The surface this nanobody covers on archaeal small ribosomal subunit protein uS9 is made of helices bearing leucines and charged residues, bordered by loops and a short piece of strand.

Target: MSKIINTSGKKKTAVARATVKEGKGRIRINSVPLEIYGTELSRLKISEPLLLLPGITDEIDISVEVQGGGYMGQADAIRTAIGRGILNWYNDPKIKDAYLAYDRTLLVNDSRQKEAKKPHGRGARKKFQKSYR

Starting nanobody: QVQLVETGGGLVQAGGSLRLSCAASGNIDSILVHGWFRQAPGKQRELVAAISKRGGTDYADSVKGRFTISRDNTKGSVYLQMNSLKPEDTAVYYCAALVLPSPGYYRTYWGRGTQVTVSS

Backbone model:
Amino acid sequence: MSKIINTSGKKKTAVARATVKEGKGRIRINSVPLEIYGTELSRLKISEPLLLLPGITDEIDISVEVQGGGYMGQADAIRTAIGRGILNWYNDPKIKDAYLAYDRTLLVNDSRQKEAKKPHGRGARKKFQKSYR
Amino acid sequence: QVQLVETGGGLVQAGGSLRLSCAASGNIDSILVHGWFRQAPGKQRELVAAISKRGGTDYADSVKGRFTISRDNTKGSVYLQMNSLKPEDTAVYYCAALVLPSPGYYRTYWGRGTQVTVSS
């Protein structure tokens, strides 16, 4: 089987690219195992998509290449890349619903860097902005 | 392998407190992260709190300041102190663990859950 999923995530200047393949639950960040990557807090954030859906990574391996930013920005970027990778691997609406209900940034980049000031929970301009822009 | 058993759930009035316990057995030295999740009827599971092996913690915004996760390093037990409980906290609470059965490979385990009911 040669299924490969490539996804990305970013936070501020940090950019992460995840590769998901069939496997046995191996997770590496920049070629090191997750358990020694970064700080305790960064490992906690990266663990959230894994814990939220028990067993979800048992049959896949995930490799992430991350650069830029500090460890917490990298952790957020990795977290998004992994969440997207898992969703795209299974393509299951229940996974999407679970991640979005918990934390939208598991599937959507946190774009505070580019001025995410008024995230009132709706792209309101999408429904009515055709006339008032 | 790791087995997780939650205790301490029950019925409590709003404003009250409960302390949940998670007993871990098996290869508990392989646990990297403990977490508490909850699921109300008809709702999706949500993370409540997590604690790493060395004591780093993270909390959901909805419980921050009211709930405290802690770990007994000698027993490997994890606790969730829940204060100022609200009816919205009513849910089944699950203990979960991310474990490292071998270097670089990860598994997750969950307990069967314990019911917490907060009445008004």

Residues are numbered sequentially along each chain, not by an antibody scheme. All structures and shifts in binding here are a computer model's predictions, and none is measured. Each mutant is built on and compared with the baseline, the best design up to that point.

## Mutant 1: H34D/G56V

Binder His34, in CDR1, has no lasting target contact, and Gly56, in CDR2, only grazes target Glu40 and Leu44. With both replaced, the modelled interaction gets stronger, and this mutant becomes the baseline.

Val56 rests against target Glu40 and Leu41, while Asp34 makes no stable contact. Binder Asp58 gains a salt bridge to target Lys45, and binder Trp110 meets target Leu52. Valine plausibly fills space that glycine left empty, but the credit cannot be divided between the changes.

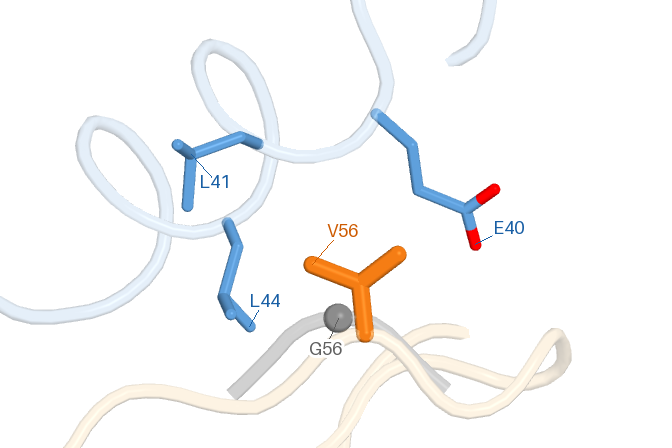
G56V beside target Glu40, Leu41 and Leu44, with the old side chain in gray, the new one in orange and target residues in blue. Dashes in these pictures mark polar contacts in a single prediction; only those that persist from model to model count as bonds in the text.

## Mutant 2: A96I

Binder Ala96, at the base of CDR3, just brushes target Leu51. Isoleucine is predicted to be beneficial and is carried forward.

Ile96 lies against target Leu51 and Pro54. Nearby, binder Leu47 reaches Leu51 and binder Thr108 reaches Pro54, while binder Phe37 loses target Leu51 and Leu52. The larger hydrocarbon side chain probably covers this nonpolar patch better.

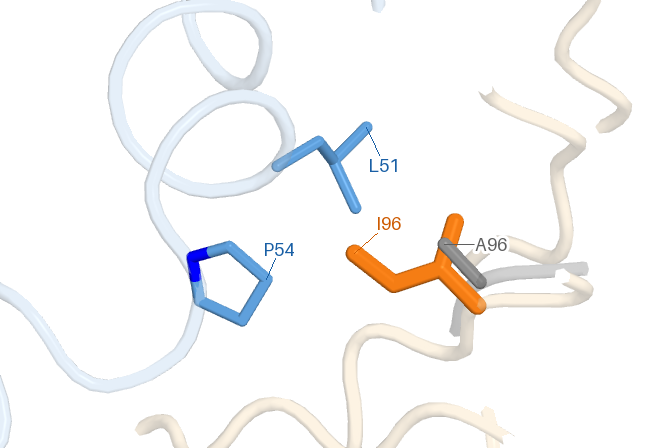
A96I with target Leu51 and Pro54.

## Mutant 3: Y106F

Binder Tyr106, in CDR3, lies against target Ile27, Leu34 and Glu35. It hydrogen-bonds to the Glu35 side chain and the backbone of Leu34 and Glu35, and its own backbone pairs with target Gly25. The phenylalanine mutant underperforms badly in silico.

Phe106 keeps the packing and the Gly25 pairing but loses the bonds to Leu34 and Glu35. Since only the hydroxyl is removed, that group appears to be an important anchor.

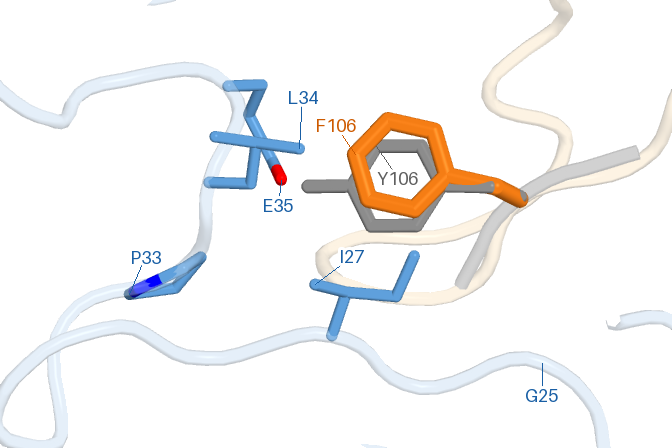
Y106F among target Gly25, Ile27, Pro33, Leu34 and Glu35.

## Mutant 4: L100Q

Binder Leu100, in CDR3, leans on target Glu35. With glutamine here, the design is less likely to bind, by the model.

Gln100 keeps that contact and adds a hydrogen bond to Glu35, while binder Glu46 loses touch with target Tyr102. The new bond may not repay the cost of taking a polar amide out of water.

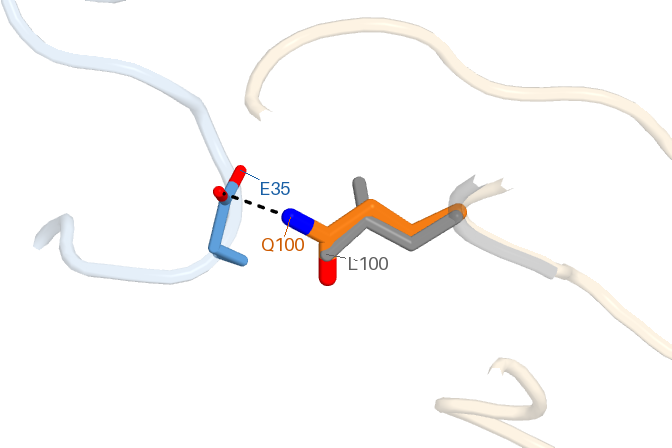
L100Q next to target Glu35.

## Mutant 5: R107E

Binder Arg107, in CDR3, hydrogen-bonds to the backbone of target Lys24 and lies against target Asp58. Reversing its charge is predicted to be severely damaging.

The model cannot place this mutant with confidence, so its contacts are unknown. Glutamate cannot donate the hydrogen bond and would bring negative charge near the target's Asp58, either of which could account for the result.

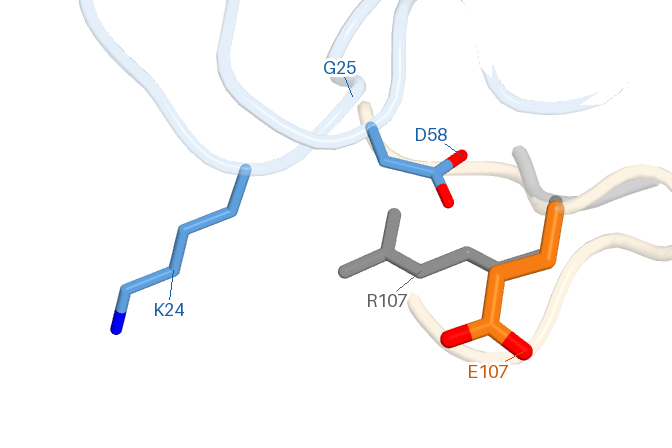
R107E, laid onto the baseline's pose, with target Lys24, Gly25 and Asp58.

## Mutant 6: I96R

Binder Ile96 covers target Leu51 and Pro54. The modelled interaction gets much weaker with arginine in its place.

No reliable binding arrangement emerges. A long, charged side chain is probably hard to bury on this nonpolar patch, which suggests that isoleucine's advantage over alanine depends on its chemistry as well as its size.

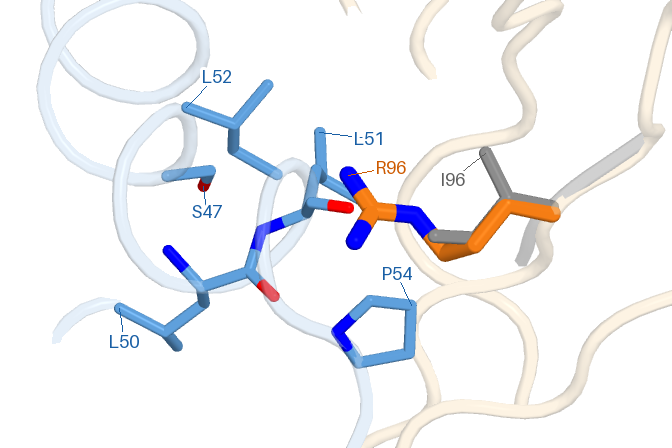
I96R, placed on the baseline's pose, near target Ser47, Leu50, Leu51, Leu52 and Pro54.

## Mutant 7: V56Y/G104S

Binder Val56 contacts target Glu40, Leu41 and Leu44. Gly104, in CDR3, uses its backbone to hydrogen-bond with target Glu35 and the backbone of Ile27. The pair of changes is predicted to be strongly deleterious.

The mutant's position on the target is uncertain. Tyrosine may be too bulky for the helix face, or serine may disturb a loop shape that glycine allows. The two cannot be separated here.

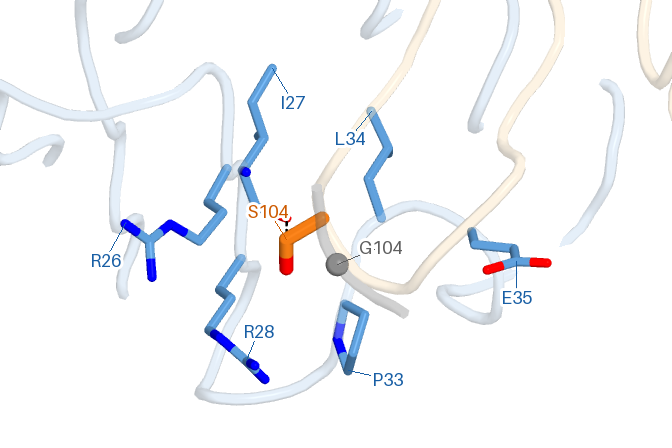
The G104S change, with target Arg26, Ile27, Arg28, Pro33, Leu34 and Glu35.

## Mutant 8: T57A/T108E

Binder Thr57, in CDR2, skims target Leu41 and Leu44. Thr108, in CDR3, sits against target Pro54 and hydrogen-bonds to the backbone of Gly55. By the model, this mutant is far less likely to bind.

There is no trustworthy complex to inspect. Glutamate would put a charge beside nonpolar residues and could lose the Gly55 bond, though T57A may also contribute.

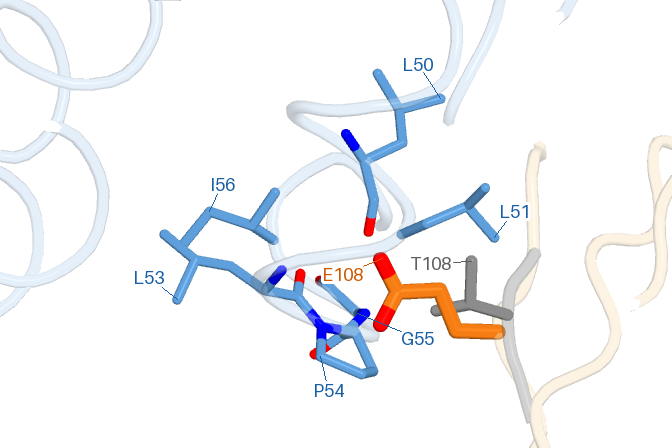
T108E, overlaid on the baseline's pose, with target Leu50, Leu51, Leu53, Pro54, Gly55 and Ile56.

## Mutant 9: S52N/L98M

Binder Ser52, in CDR2, hydrogen-bonds to target Glu40 and contacts Leu44. Leu98, in CDR3, lightly touches target Ser47, Leu50 and Leu51. In silico, the mutant underperforms by a wide margin.

Asn52 keeps the Glu40 bond but loses Leu44, and Met98 settles against Ser47. The binder shifts, and its framework residues Gln44, Arg45 and Glu46 lose contact with target Ala98, Leu52 and Tyr102, respectively. Either longer side chain could be displacing it.

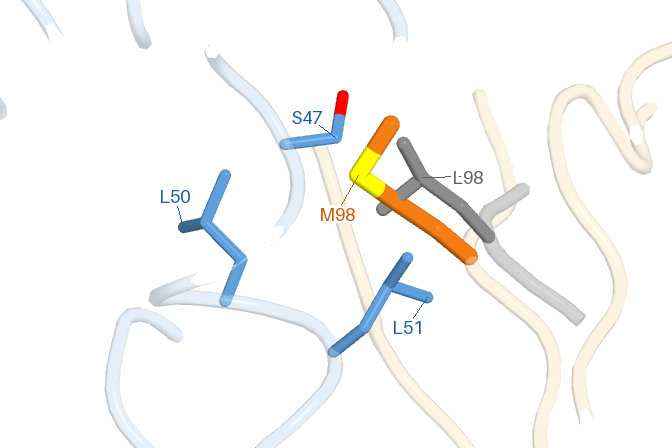
The L98M change beside target Ser47, Leu50 and Leu51.

## Mutant 10: T57I/T108S

Binder Thr57 is in faint contact with target Leu41 and Leu44, while Thr108 engages target Pro54 and Gly55. Together these changes are predicted to be highly damaging.

Ile57 finds no regular partner, and Ser108 preserves both the Pro54 contact and the Gly55 bond. Binder Leu32 loses target Glu35 and some framework contacts lapse, although binder Ser52 and Leu98 gain packing. The local contacts do not show which change is responsible.

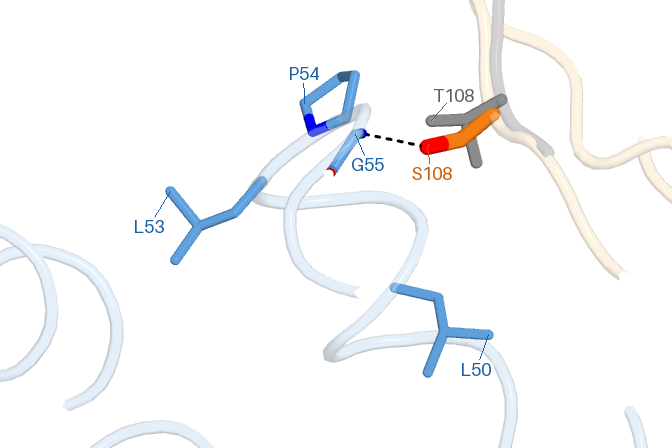
The T108S change with target Leu50, Leu53, Pro54 and Gly55.

## Mutant 11: L98V

Binder Leu98 sits loosely by target Ser47, Leu50 and Leu51. Shortening it to valine makes the modelled interaction much weaker.

Val98 actually makes firmer contact with Leu50 and Leu51, but binder Leu32 loses target Glu35, and binder Gln44 loses target Ala98 and Ala101. Leucine's particular shape may help seat the whole binder, which would also fit the shift seen in the methionine-containing mutant.

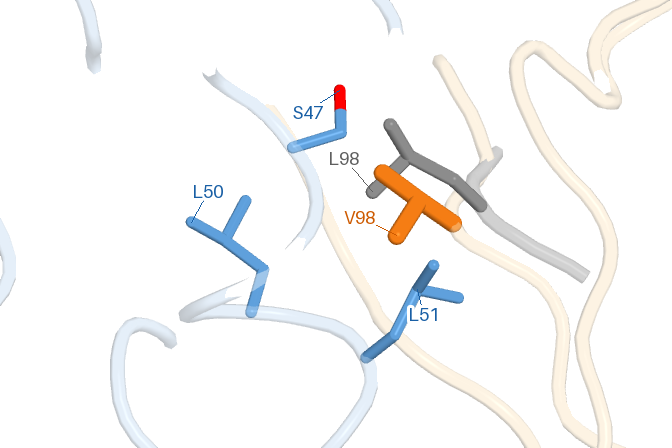
L98V facing target Ser47, Leu50 and Leu51.

## Mutant 12: Y105W

Binder Tyr105, in CDR3, lies against target Lys24 and Arg26, whose long side chains offer a surface for an aromatic ring. Tryptophan is predicted to be very deleterious.

Trp105 touches the same residues, while distant framework contacts with target Leu52, Ala98 and Tyr102 disappear. The larger ring may fit differently, but its own contacts do not explain the drop.

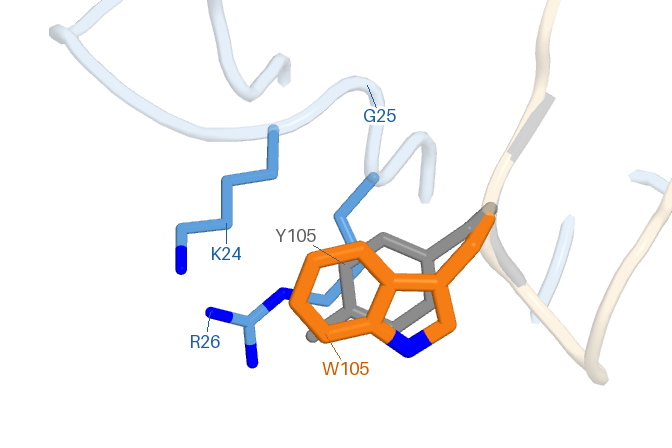
Y105W with target Lys24, Gly25 and Arg26.

## Mutant 13: Y105D

Aspartate replaces binder Tyr105, the ring resting on target Lys24 and Arg26. This mutant heavily underperforms the baseline in silico.

The model finds no convincing way to dock it. Although a negative charge could attract both target residues, a short carboxylate probably cannot replace the broad contact of the tyrosine.

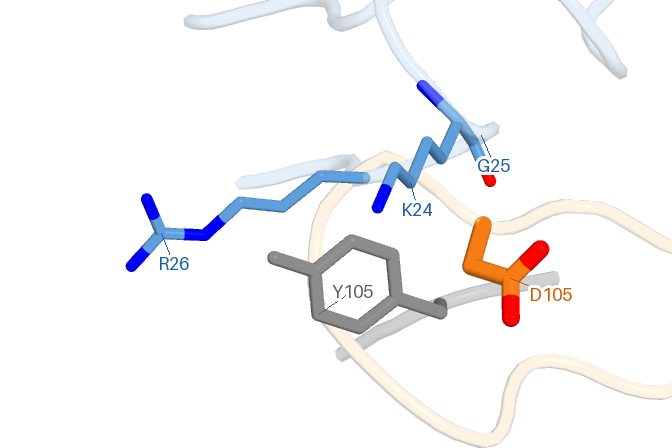
Y105D, laid onto the baseline's pose, near target Lys24, Gly25 and Arg26.

## Mutant 14: P103E

Binder Pro103, in CDR3, only glances off target Glu35. With glutamate, the modelled interaction gets far weaker.

Glu103 has no consistent target contact. Its neighbour Gly104 loses the hydrogen bonds to target Ile27 and Glu35, and binder Arg107 leaves target Asp58. Proline likely holds the loop in its binding shape, and repulsion from Glu35 may add to the loss.

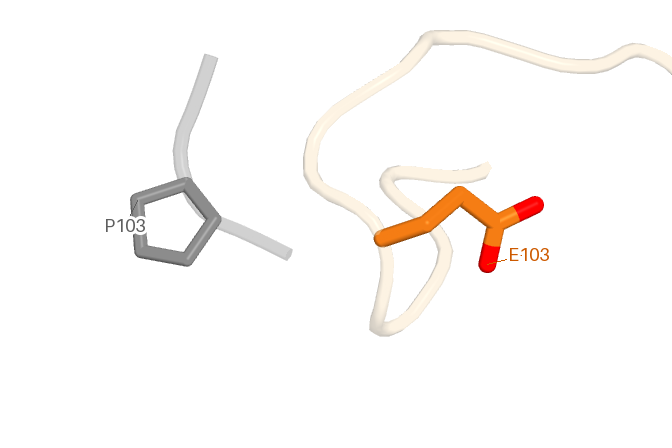
P103E, with the old binder laid onto the new pose and no target residue close enough to draw.

## Mutant 15: Y105F

This change removes only the hydroxyl from binder Tyr105, beside target Lys24 and Arg26. The model makes the mutant much less likely to bind.

Phe105 retains both contacts, while framework contacts with target Glu48, Ala98 and Tyr102 are lost. Tyrosine's combination of ring size and polar tip seems to matter, since all three replacements fare poorly, but no specific hydrogen bond explains why.

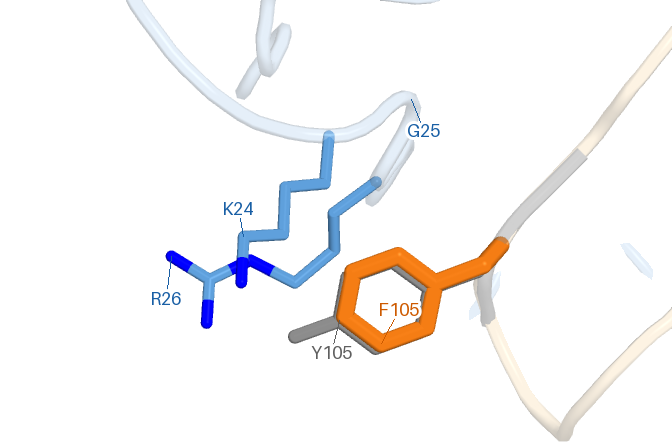
Y105F against target Lys24, Gly25 and Arg26.

## Mutant 16: P101L

Binder Pro101, in CDR3, makes no persistent contact with the target. Leucine is predicted to be advantageous, and the baseline now includes it.

Leu101 makes no persistent contact either, so the contacts do not account for the gain. Releasing the proline's backbone constraint may let the loop settle more comfortably.

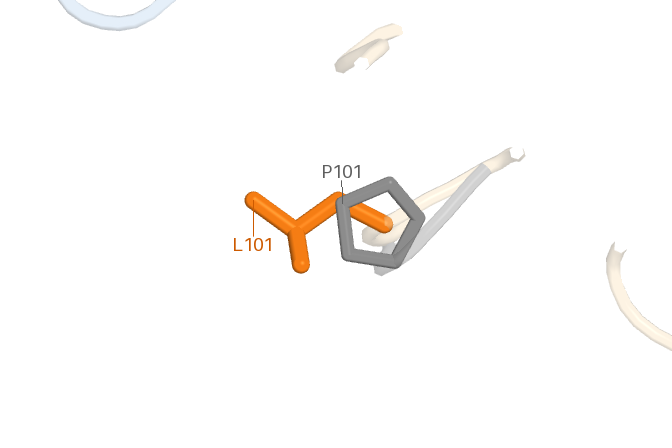
P101L, with no target residue near enough to be drawn.

## Mutant 17: A50G

Binder Ala50, in CDR2, has marginal contact with target Leu44. Glycine is predicted to be neutral, and the baseline keeps alanine.

Gly50 remains at the fringe of Leu44, and binder Ser52 gains packing against target Glu40. The methyl group apparently contributes little.

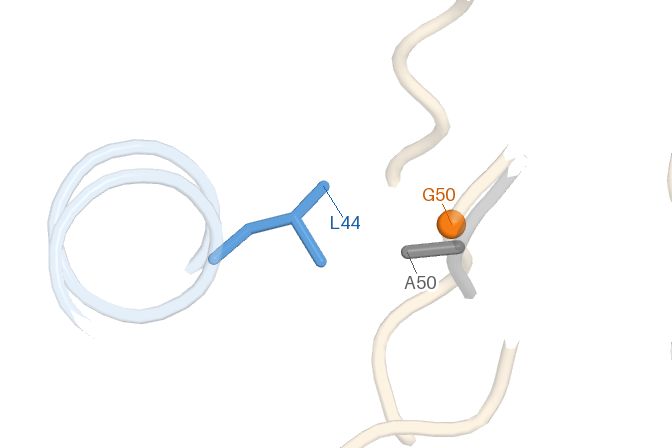
A50G near target Leu44.

## Mutant 18: L98S/L100S

Binder Leu98 grazes target Ser47, Leu50 and Leu51, and Leu100 rests on target Glu35. Serine at both positions is predicted to be severely deleterious.

The predicted complex is too uncertain to read contacts from. Small polar side chains probably remove packing that supports CDR3. This agrees with the earlier losses at each position, though neither serine is tested alone.

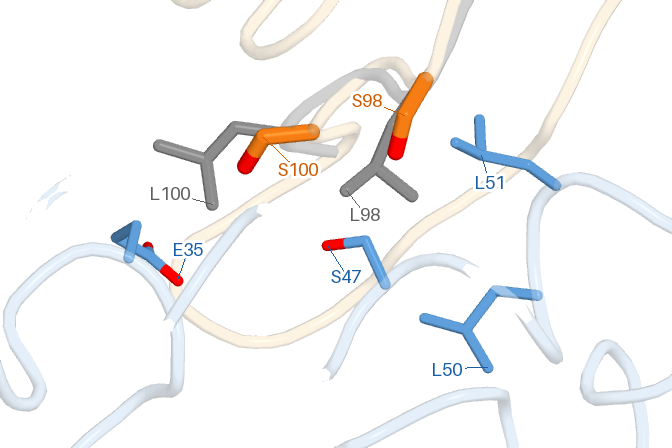
L98S/L100S with target Glu35, Ser47, Leu50 and Leu51.

## What the predictions favor

The best design is mutant 16, carrying H34D/G56V/A96I/P101L. It far outperforms the starting nanobody in silico, and its interface is predicted with confidence.

Final nanobody: QVQLVETGGGLVQAGGSLRLSCAASGNIDSILVDGWFRQAPGKQRELVAAISKRGVTDYADSVKGRFTISRDNTKGSVYLQMNSLKPEDTAVYYCIALVLLSPGYYRTYWGRGTQVTVSS

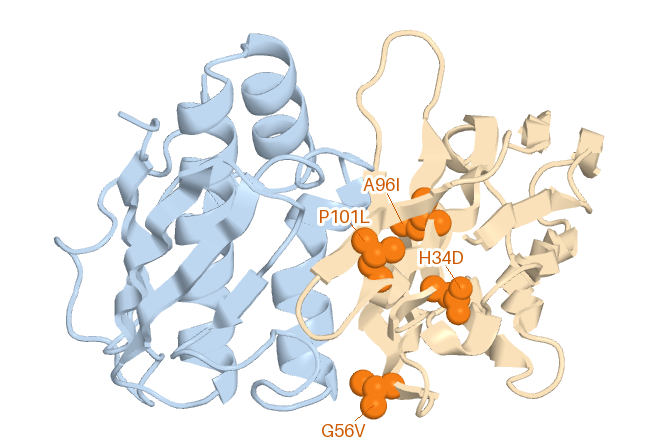
The final complex, with the target in pale blue, the binder in pale orange and side chains that differ from the start as orange spheres.

Along the target's loops, the predictions favor a precisely shaped CDR3. Binder Pro103 appears to position Gly104 for backbone bonding, and Tyr105 is preferred against target Lys24 and Arg26. Position 106 calls for tyrosine's hydroxyl near target Leu34 and Glu35, and position 107 for a positive hydrogen-bond donor near target Lys24 and Asp58. Leucine is favored over glutamine at binder position 100, and over proline at 101.

On the target's Leu50, Leu51 and Pro54 patch, the model favors well-fitted nonpolar side chains, with isoleucine at binder position 96 and leucine at 98. Binder Thr108 adds a bond to target Gly55. Near target Glu40, Leu41 and Lys45, the best design uses Ser52 as a hydrogen-bond donor, Val56 as a compact hydrophobic contact and Asp58 in a salt bridge, though none of these, nor Thr108, is tested in isolation.

The predictions argue against burying charge on the nonpolar patch, placing acidic residues at binder positions 103, 105 or 107, and exchanging either of Tyr105 and Tyr106 for a similar ring. A new hydrogen bond or closer local packing does not guarantee a predicted gain, particularly when contacts elsewhere are lost.